# Shaping a minibinder against an aspartyl protease

A histidine on a short helix stood out in the site on this aspartyl protease. Its ring could lie against hydrophobic side chains or take part in hydrogen bonds, and nearby ran target strands with backbone groups available for pairing. The binder was a miniprotein of 91 residues.

Target sequence: MGHTVVKVKVYNPSDGSKSLDLELLVDTGSTYTWIRNDRLMRLNISPIGRRKFRTIEGRIIEREIGEAVVECMGRRATTIVVFAEKNDSEVLGLHALEGLGLEVDPITRQLKEVEAILAL

Starting binder sequence: DDDDDDRVSIVIGYYPDDDDGGGRYRVRIMIFYEDEDDGTIRAYRFPMTTTRPDLARRFDRVLRRLRDALPPRIYRRVRRAFRRFLRMVLR

Predicted starting complex, target first:
């Protein structure tokens, strides 16, 4: 399976005066978006809770979560972000993609717009 | 304290409608929550196209539909997320 890396602007929903431009791997197998802890702290994004996650190896890990705005291809979405640790991958996850109305084109391996109305 | 283990994800996407109408936005409200009783993920989706002046009214209508559908603690988290979003975009 090829990989897709996209430019994403991230900022605090409560304070848009600071933002970070990141490149994130698109991972539709990840429900949430994962961003390094130090980046989220620079944006003054505070944890709002903790969640348990199962790794591919089957281990259970626990990470803090917060809320961020992600912007990609001129589209924005508020979404949960997981405070990633040093050994975690940084990824743009499925809920963010759905909020942005984007999907991975399996041929070009680039993001493309999805159909605007999915509930017919 | 209730929100530590509440398994809810509130996603609000918004972007300009590509039609030539001007001033319209496509909005995608999605709420994913895990039902404590059986562990299933329930999803609520409210796609809409609206203008900025109508945004708050449209969001209030969604909240009224959710009030009886969600546990009170989940509803309150959704309402807070909606208020934060509206403050961000109507500024």
């Amino acid at each position: 399976m090829g990989h897709t890396v996209v430019k994403v602007k991230v900022y605090n929903p409560s304070d848009g005066s600071k933002s970070l431009d990141l490149e994130l791997l698109v991972d539709t197998g990840s429900t949430y978006t994962w961003i390094r802890n130090d980046r989220l702290m620079r944006l003054n994004i505070s944890p709002i809770g903790r969640r348990k996650f199962r790794t591919i190896e089957g281990r259970i890990i626990e990470r803090e979560i917060g809320e961020a705005v992600v912007e990609c291809m001129g589209r924005r979405a508020t979404t949960i972000v997981v405070f990633a640790e040093k050994n975690d991958s940084e990824v743009l996850g499925l809920h963010a993609l759905e909020g942005l109305g984007l999907e991975v084109d399996p041929i070009t391996r680039q993001l493309k717009e999805v159909e605007a109305i999915l509930a017919l | 304290d209730d929100d530590d283990d509440d398994r809810v994800s509130i996603v609000i996407g918004y972007y300009p409608d590509d039609d030539d109408g001007g001033g319209r936005y496509r909005v995608r409200i999605m709420i994913f929550y895990e039902d404590e009783d059986d562990g299933t993920i329930r999803a609520y989706r409210f796609p809409m196209t609206t203008t900025r002046p109508d945004l708050a009214r449209r969001f209030d209508r969604v909240l009224r539909r959710l009030r009886d559908a969600l546990p009170p603690r989940i509803y309150r988290r959704v309402r807070r997320a909606f208020r934060r979003f509206l403050r961000m975009v109507l500024r």

All structures and outcomes here were predicted by computer, and none was measured.

That histidine, the target's His95, met the binder's Ser9, Val11 and Phe32. The binder's first strand ran along the target's Arg76 and Thr78, and its second helix reached Pro13, Glu67 and Val69. Each candidate altered binder residues in the working design, the best sequence up to that point.

## R28A and F32M

On the binder's second strand, Arg28 hydrogen-bonded to the backbone of the target's Glu98 and rested on Gly101, while Phe32 lay against His95. With both changes, the predicted interaction was severely undermined. No reliable binding mode emerged. Alanine lacks arginine's reach and methionine lacks a flat ring, so either could have been responsible.

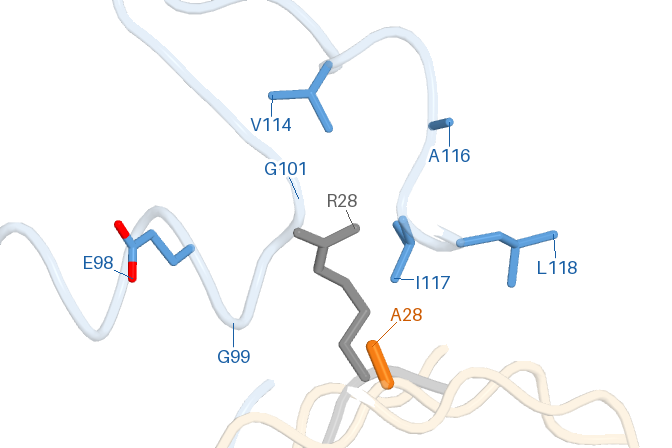
R28A near the target's Glu98, Gly99 and Gly101, with the old side chain in gray, the new one in orange and target residues in blue. These views use one predicted model apiece and draw its polar contacts as dashes; the description keeps to bonds found in a majority of the models.

## R7W and Y15Q

The binder's loop residue Arg7 sat near the target's like-charged Arg51, and Tyr15, on the first strand, leaned on the target's Arg75. The binding prediction for this pair was a large loss. The complex was too uncertain to read. Any relief from repulsion may have been outweighed by tryptophan's bulk or the missing tyrosine ring.

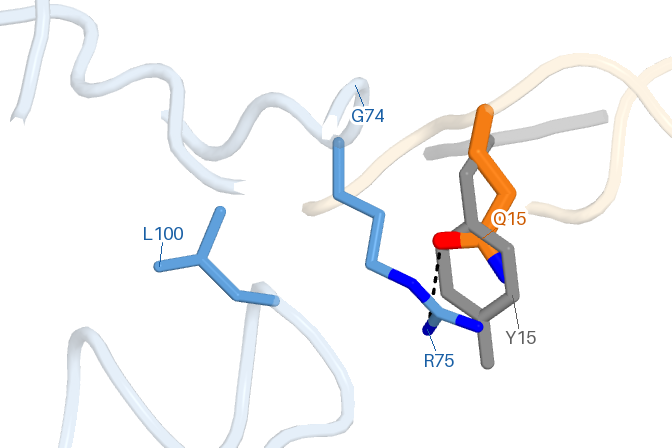
Y15Q beside the target's Gly74, Arg75 and Leu100.

## F85L

Phe85, on the binder's second helix, only grazed the target's Thr78. With leucine there, the modelled interface was far worse than the working design's. No dependable placement was found. So faint a contact did not explain this; perhaps the ring supported the binder's own fold.

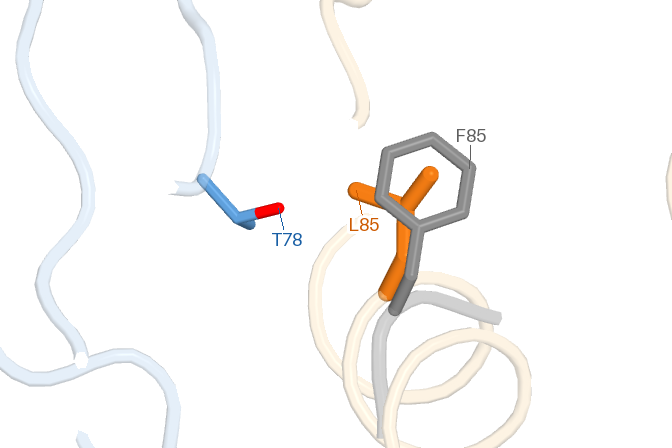
F85L near the target's Thr78.

## R45K

Arg45, on the binder's third strand, formed a salt bridge with the target's Glu98. The change was predicted to be about neutral for binding, and it was not kept. Lysine made no lasting target contact, which suggested that the bridge contributed little.

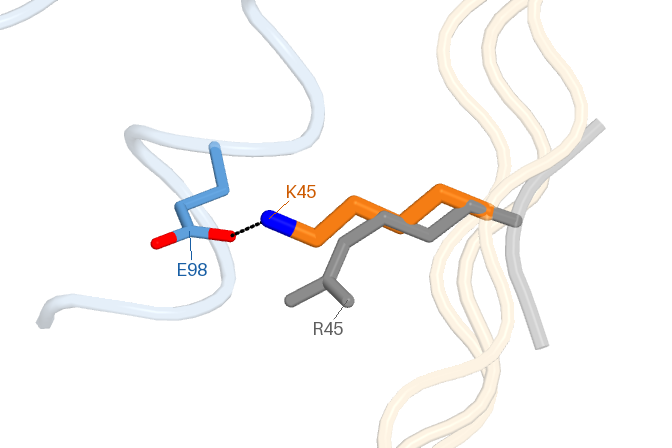
R45K near the target's Glu98.

## D4E and I12M

The binder's loop residue Asp4 brushed the target's Gly49 and Arg50, while Ile12, on the first strand, hydrogen-bonded through its backbone to Thr78. These changes greatly weakened the predicted interaction, leaving no trustworthy complex. Methionine offers the same backbone groups, but branched isoleucine may have held the strand in shape better. A cost from D4E could not be excluded.

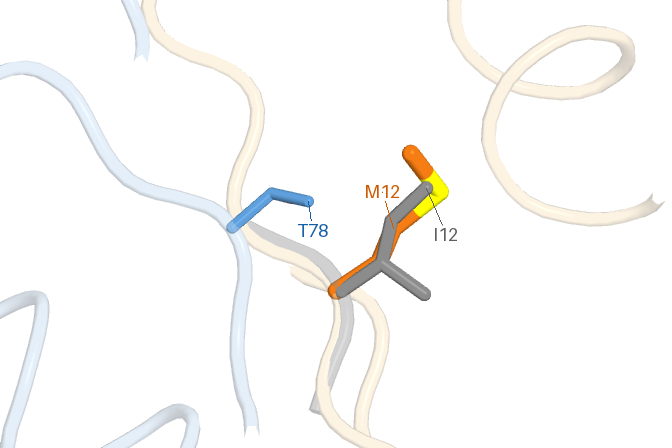
I12M beside the target's Thr78.

## D5R and R28Y

The binder's Asp5, in the same loop, lightly touched the target's Arg50, and Arg28 held the Glu98 backbone. The computed verdict on binding was a heavy loss. The binder found no clear position. Plausibly, Arg5 brought positive charge to an already positive patch, or tyrosine could not reproduce arginine's hydrogen bond.

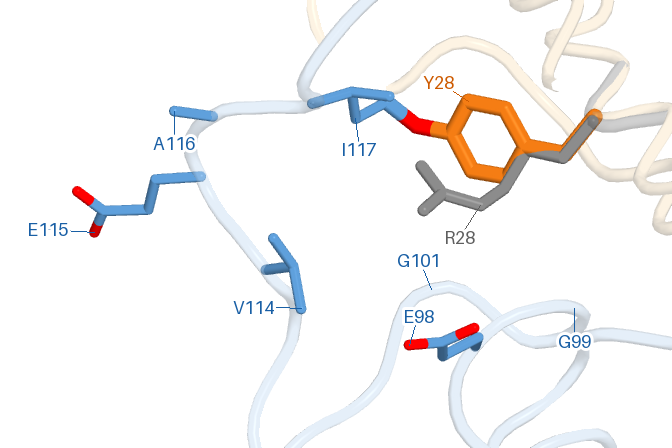
R28Y near the target's Glu98, Gly99 and Gly101.

## R28Q and F32L

The binder's Arg28 and Phe32 contacted the target helix at Glu98 and His95, respectively. This candidate's predicted interface fell far below the working design's, and its geometry was unresolved. Glutamine kept polarity and leucine kept hydrophobicity, but the pair may have lacked the necessary length or ring shape.

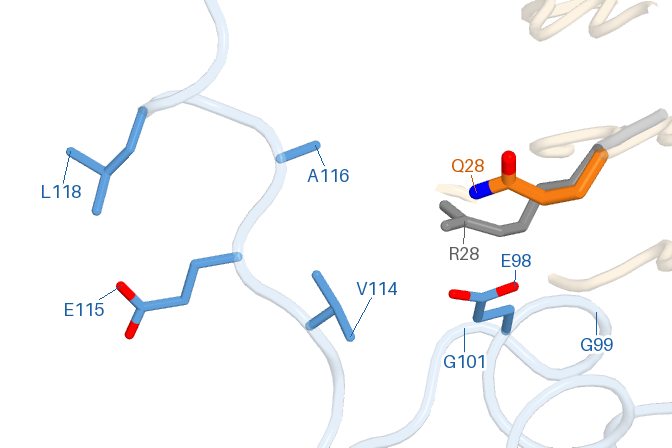
R28Q near the target's Glu98, Gly99 and Gly101.

## Y14W

Tyr14, on the binder's first strand, paired backbones with the target's Arg76 and also rested against it. Tryptophan was predicted to benefit binding, and this candidate became the working design. The backbone bond survived, although the packing on Arg76 was no longer evident. The contacts therefore left the gain unexplained, though a larger ring could cover more surface.

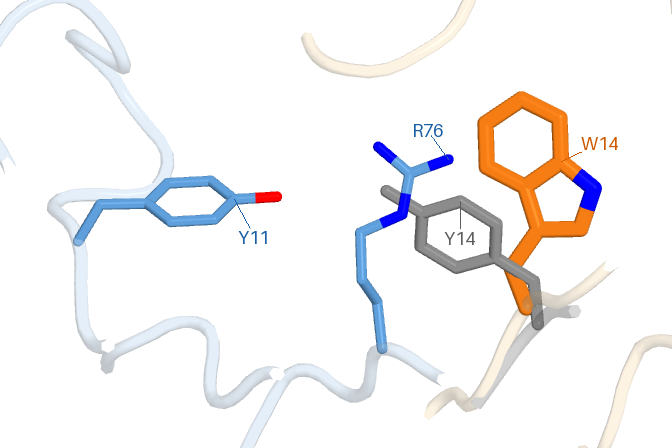
Y14W with the target's Tyr11 and Arg76.

## Y15E and R28K

The binder's Tyr15 now hydrogen-bonded to the target's Arg75 as well as leaning on it, and Arg28 still engaged Glu98 and Gly101. Together the changes undermined the modelled interaction. Glu15 formed a salt bridge with Arg75, and Lys28 kept the bond to the Glu98 backbone, but both positions lost their packing. The charge pair apparently could not make up for that.

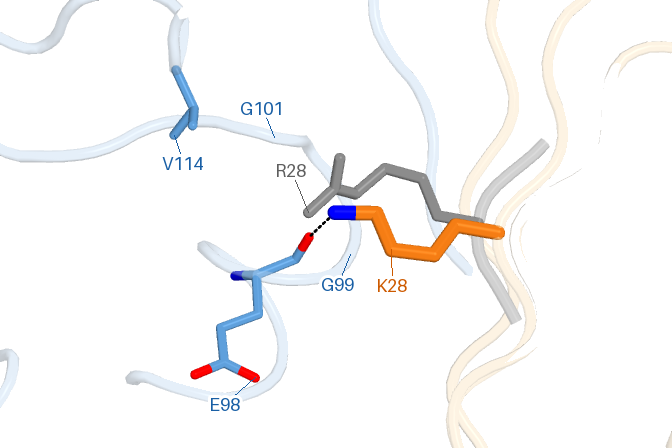
R28K near the target's Glu98, Gly99 and Gly101.

## Y15R and M88F

The binder's Tyr15 lay against the target's Arg75, and Met88, on the second helix, against Pro13 and Val69. The binding forecast was essentially unchanged, so the working design stood. Arg15 packed on Arg75 despite their like charges and formed a salt bridge with Glu113. Phe88 extended its contacts to Tyr11 and Gly16. Better coverage may have offset repulsion, or both changes may have mattered little.

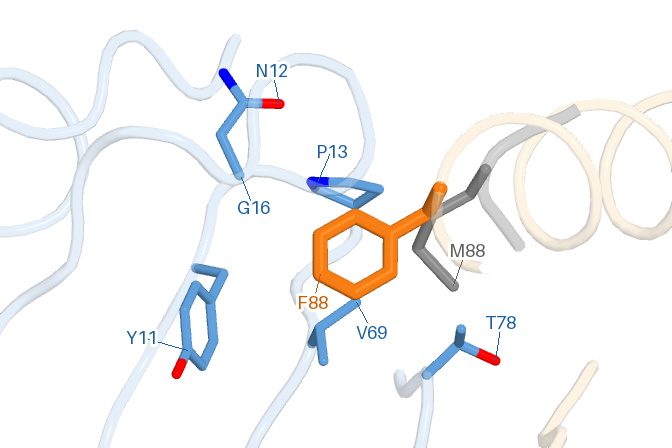
M88F among the target's Tyr11, Pro13, Gly16 and Val69.

## S9Y and R28Y

Ser9, on the binder's first strand, hydrogen-bonded to the target's His95, and Arg28 to the Glu98 backbone. The computed interface was much poorer than the working design's. No credible arrangement remained. Tyrosine may have crowded the space serine occupied, but R28Y had already appeared in a severe loss and could have sufficed.

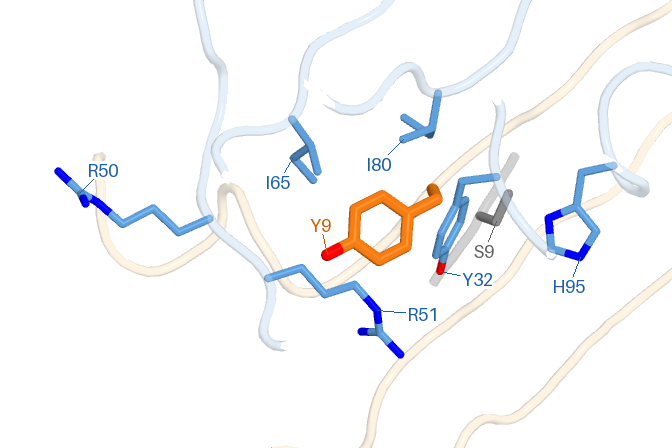
S9Y among the target's Tyr32, Arg51, Ile80 and His95.

## D6G and F32M

The binder's loop residue Asp6 by now only skimmed the target's Arg51, while Phe32 rested on His95. The pair was predicted to be detrimental to binding. Gly6 still skimmed Arg51, Met32 still met His95, and the binder's Met30 joined it there. With contacts largely preserved, the cause was unclear, though the lost ring or lost negative charge might have mattered.

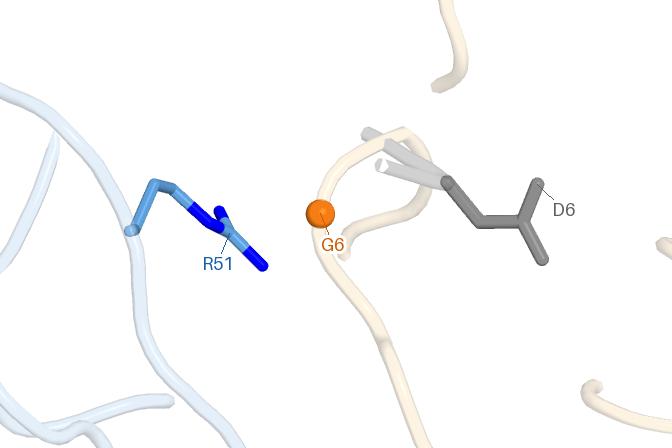
D6G near the target's Arg51.

## F85L and R91K

The binder's Phe85 had marginal contact with the target's Thr78, as did its terminal Arg91 with Pro13 and Gly16. With these changes, the predicted interaction was weakened. Neither new residue stayed in contact with the target. The drop was smaller than for F85L in the starting design, but it again fitted a structural role for the ring.

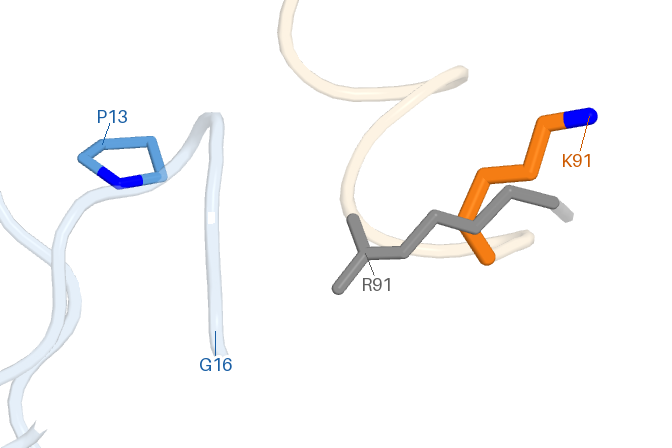
R91K near the target's Pro13 and Gly16.

## D6E and S9P

The binder's Asp6 lay at the fringe of the target's Arg51, and Ser9 bonded to His95. The binding prediction was a large loss. Glu6 grazed Ile48, Pro9 pressed on the target's Tyr32 and His95, and the binder's Arg7 settled against Ile65. Proline has neither a hydroxyl nor a backbone NH, so it may have distorted the strand as well as removing the hydrogen bond.

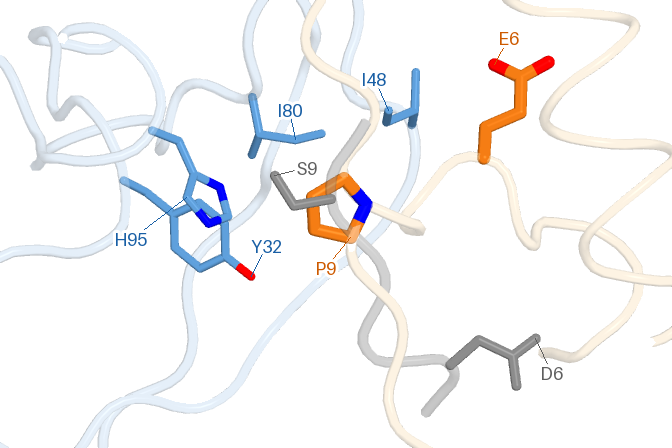
S9P and D6E with the target's Tyr32, Ile48, Ile80 and His95.

## F59M and A81N

Neither Phe59, on the binder's first helix, nor Ala81, on its second, had a consistent target contact. The modelled interface was better than the working design's, and both changes were carried forward. Asn81 hydrogen-bonded to the target's Glu67, while Met59 remained uninvolved. The binder's Arg84 gained packing on Pro13, and Arg7 again approached Arg51. An amide donating to a carboxylate was a plausible source of the gain, though an internal effect of Met59 remained possible.

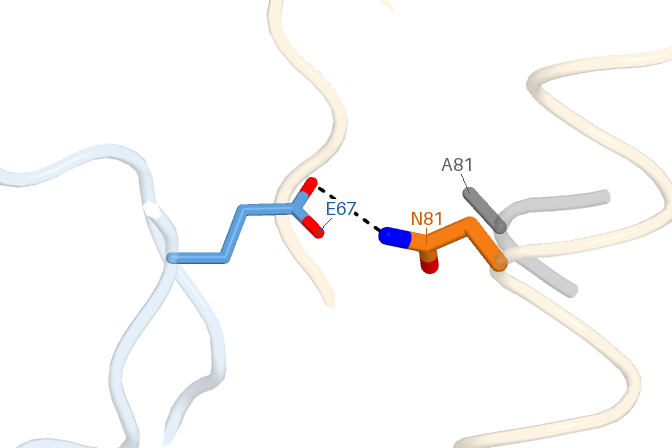
A81N beside the target's Glu67.

## S9Q and E34D

The binder's Ser9 bonded to the target's His95, while Glu34, on the second strand, had no regular partner on the target. The changes were expected to harm binding. Gln9 lost the bond and lay against Tyr32 and Ile80, and Asp34 made no steady contact. The binder's Val11 gained contact with Thr79, and Arg7 moved away from Arg51. Every Ser9 replacement so far had accompanied a loss, hinting that a small hydroxyl suited the spot, though none was tried alone.

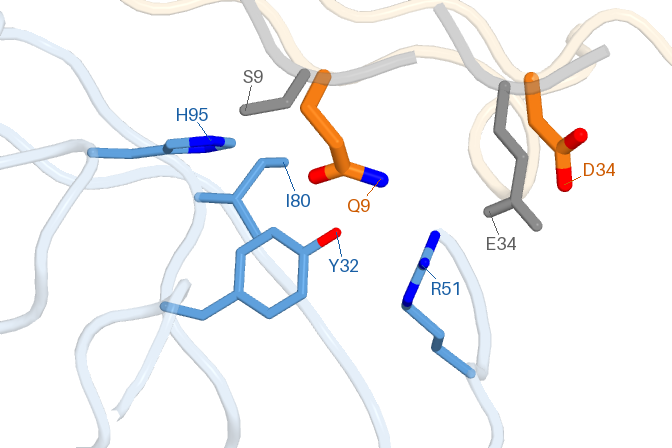
S9Q and E34D, shown with the target's Tyr32, Arg51, Ile80 and His95.

## R7G and M88F

The binder's Arg7 sat close to the target's positive Arg51, and Met88 covered Pro13 and Val69. These changes reinforced the predicted interaction, and both entered the working design. Gly7 scarcely met Arg51, which now packed and formed a salt bridge with the binder's Asp5. Ser9 switched its hydrogen bond from His95 to Arg51, and Phe88 again spread onto Tyr11 and Gly16. Reduced repulsion and broader packing could both have helped, and their shares could not be separated.

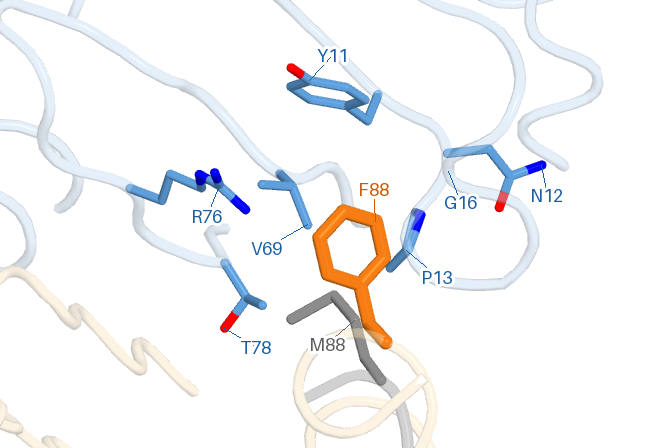
M88F with the target's Tyr11, Pro13, Gly16 and Val69.

## D6E and D37E

At this stage, the binder's loop residues Asp6 and Asp37 had no persistent target contacts. The computed effect on binding was about nil, and the changes were not adopted. Neither glutamate engaged the target, while Ser9 returned from Arg51 to His95, suggesting that either partner could serve. This tolerance also pointed toward proline as the problem in the earlier D6E and S9P candidate.

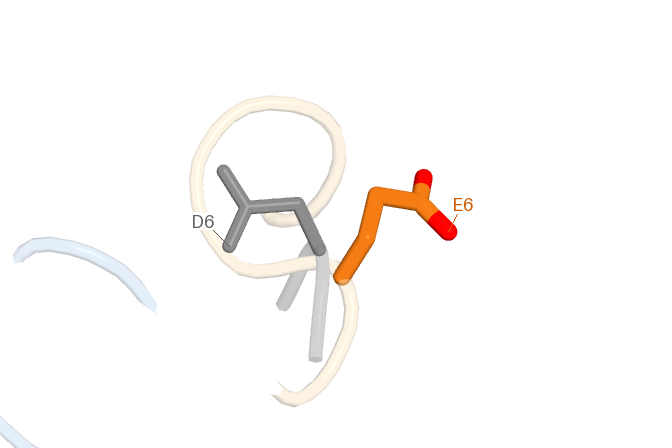
D6E, with no target residue near enough to be drawn.

## R84D

Arg84, on the binder's second helix, lay across the target's Pro13, Ser14 and Glu67, forming a salt bridge with the glutamate. With aspartate, the predicted interface was worse than the working design's. Asp84 only brushed Pro13 and Ser14, and the binder's Ser9 again swapped Arg51 for His95. The short, negative side chain probably cost both the packing and the attraction to Glu67.

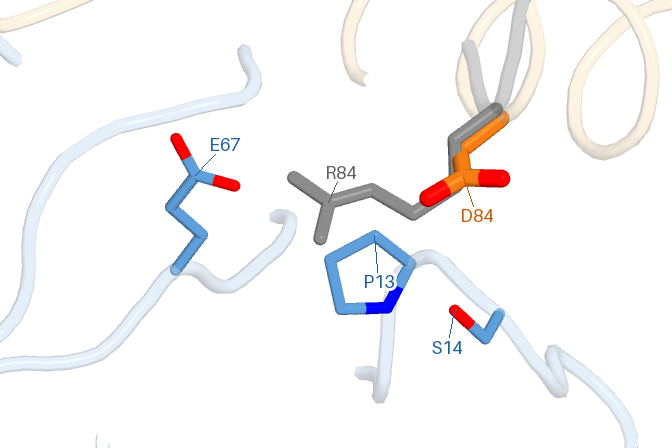
R84D near the target's Pro13, Ser14 and Glu67.

## The final design and what the target favored

The best design carried R7G, Y14W, F59M, A81N and M88F. It was predicted to bind far better than the starting design, with a confidently modelled interface.

Final binder sequence: DDDDDDGVSIVIGWYPDDDDGGGRYRVRIMIFYEDEDDGTIRAYRFPMTTTRPDLARRMDRVLRRLRDALPPRIYRRVRRNFRRFLRFVLR

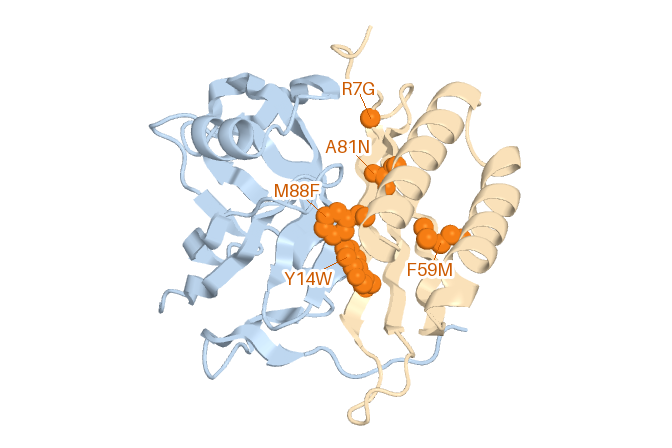
The whole final complex, with the target in pale blue, the binder in pale orange and side chains differing from the start as orange spheres.

The predictions favored a binder strand paired with the target's Arg76 and Thr78, with isoleucine at binder position 12 and tryptophan at 14. In the final model, Trp14 also packed on Val69, Arg76 and Ala77. Position 15 seemed to need a side chain able to lie along Arg75, as tyrosine did. At the target helix, the binder retained Val11 and Phe32 against His95, Met30 against Glu98, and Arg28 on the Glu98 backbone. Every candidate altering Arg28 or Phe32 lost ground, although always with another change present.

Elsewhere, the predictions favored complementary polarity. The target's Arg51 suited the binder's acidic Asp5, a small hydroxyl at 9 and glycine at 7. The target's Glu67 suited positive or hydrogen-donating partners, supplied by the binder's Arg77, Asn81 and Arg84. Phenylalanine at binder position 88 covered the patch around Pro13 and Val69.

The predictions argued against positive charge near the target's Arg51, aspartate at binder position 84, proline or bulky residues at 9, and trading packing for a salt bridge. They also favored keeping the binder's Phe85, whose faint contact understated the predicted cost of replacing it with leucine.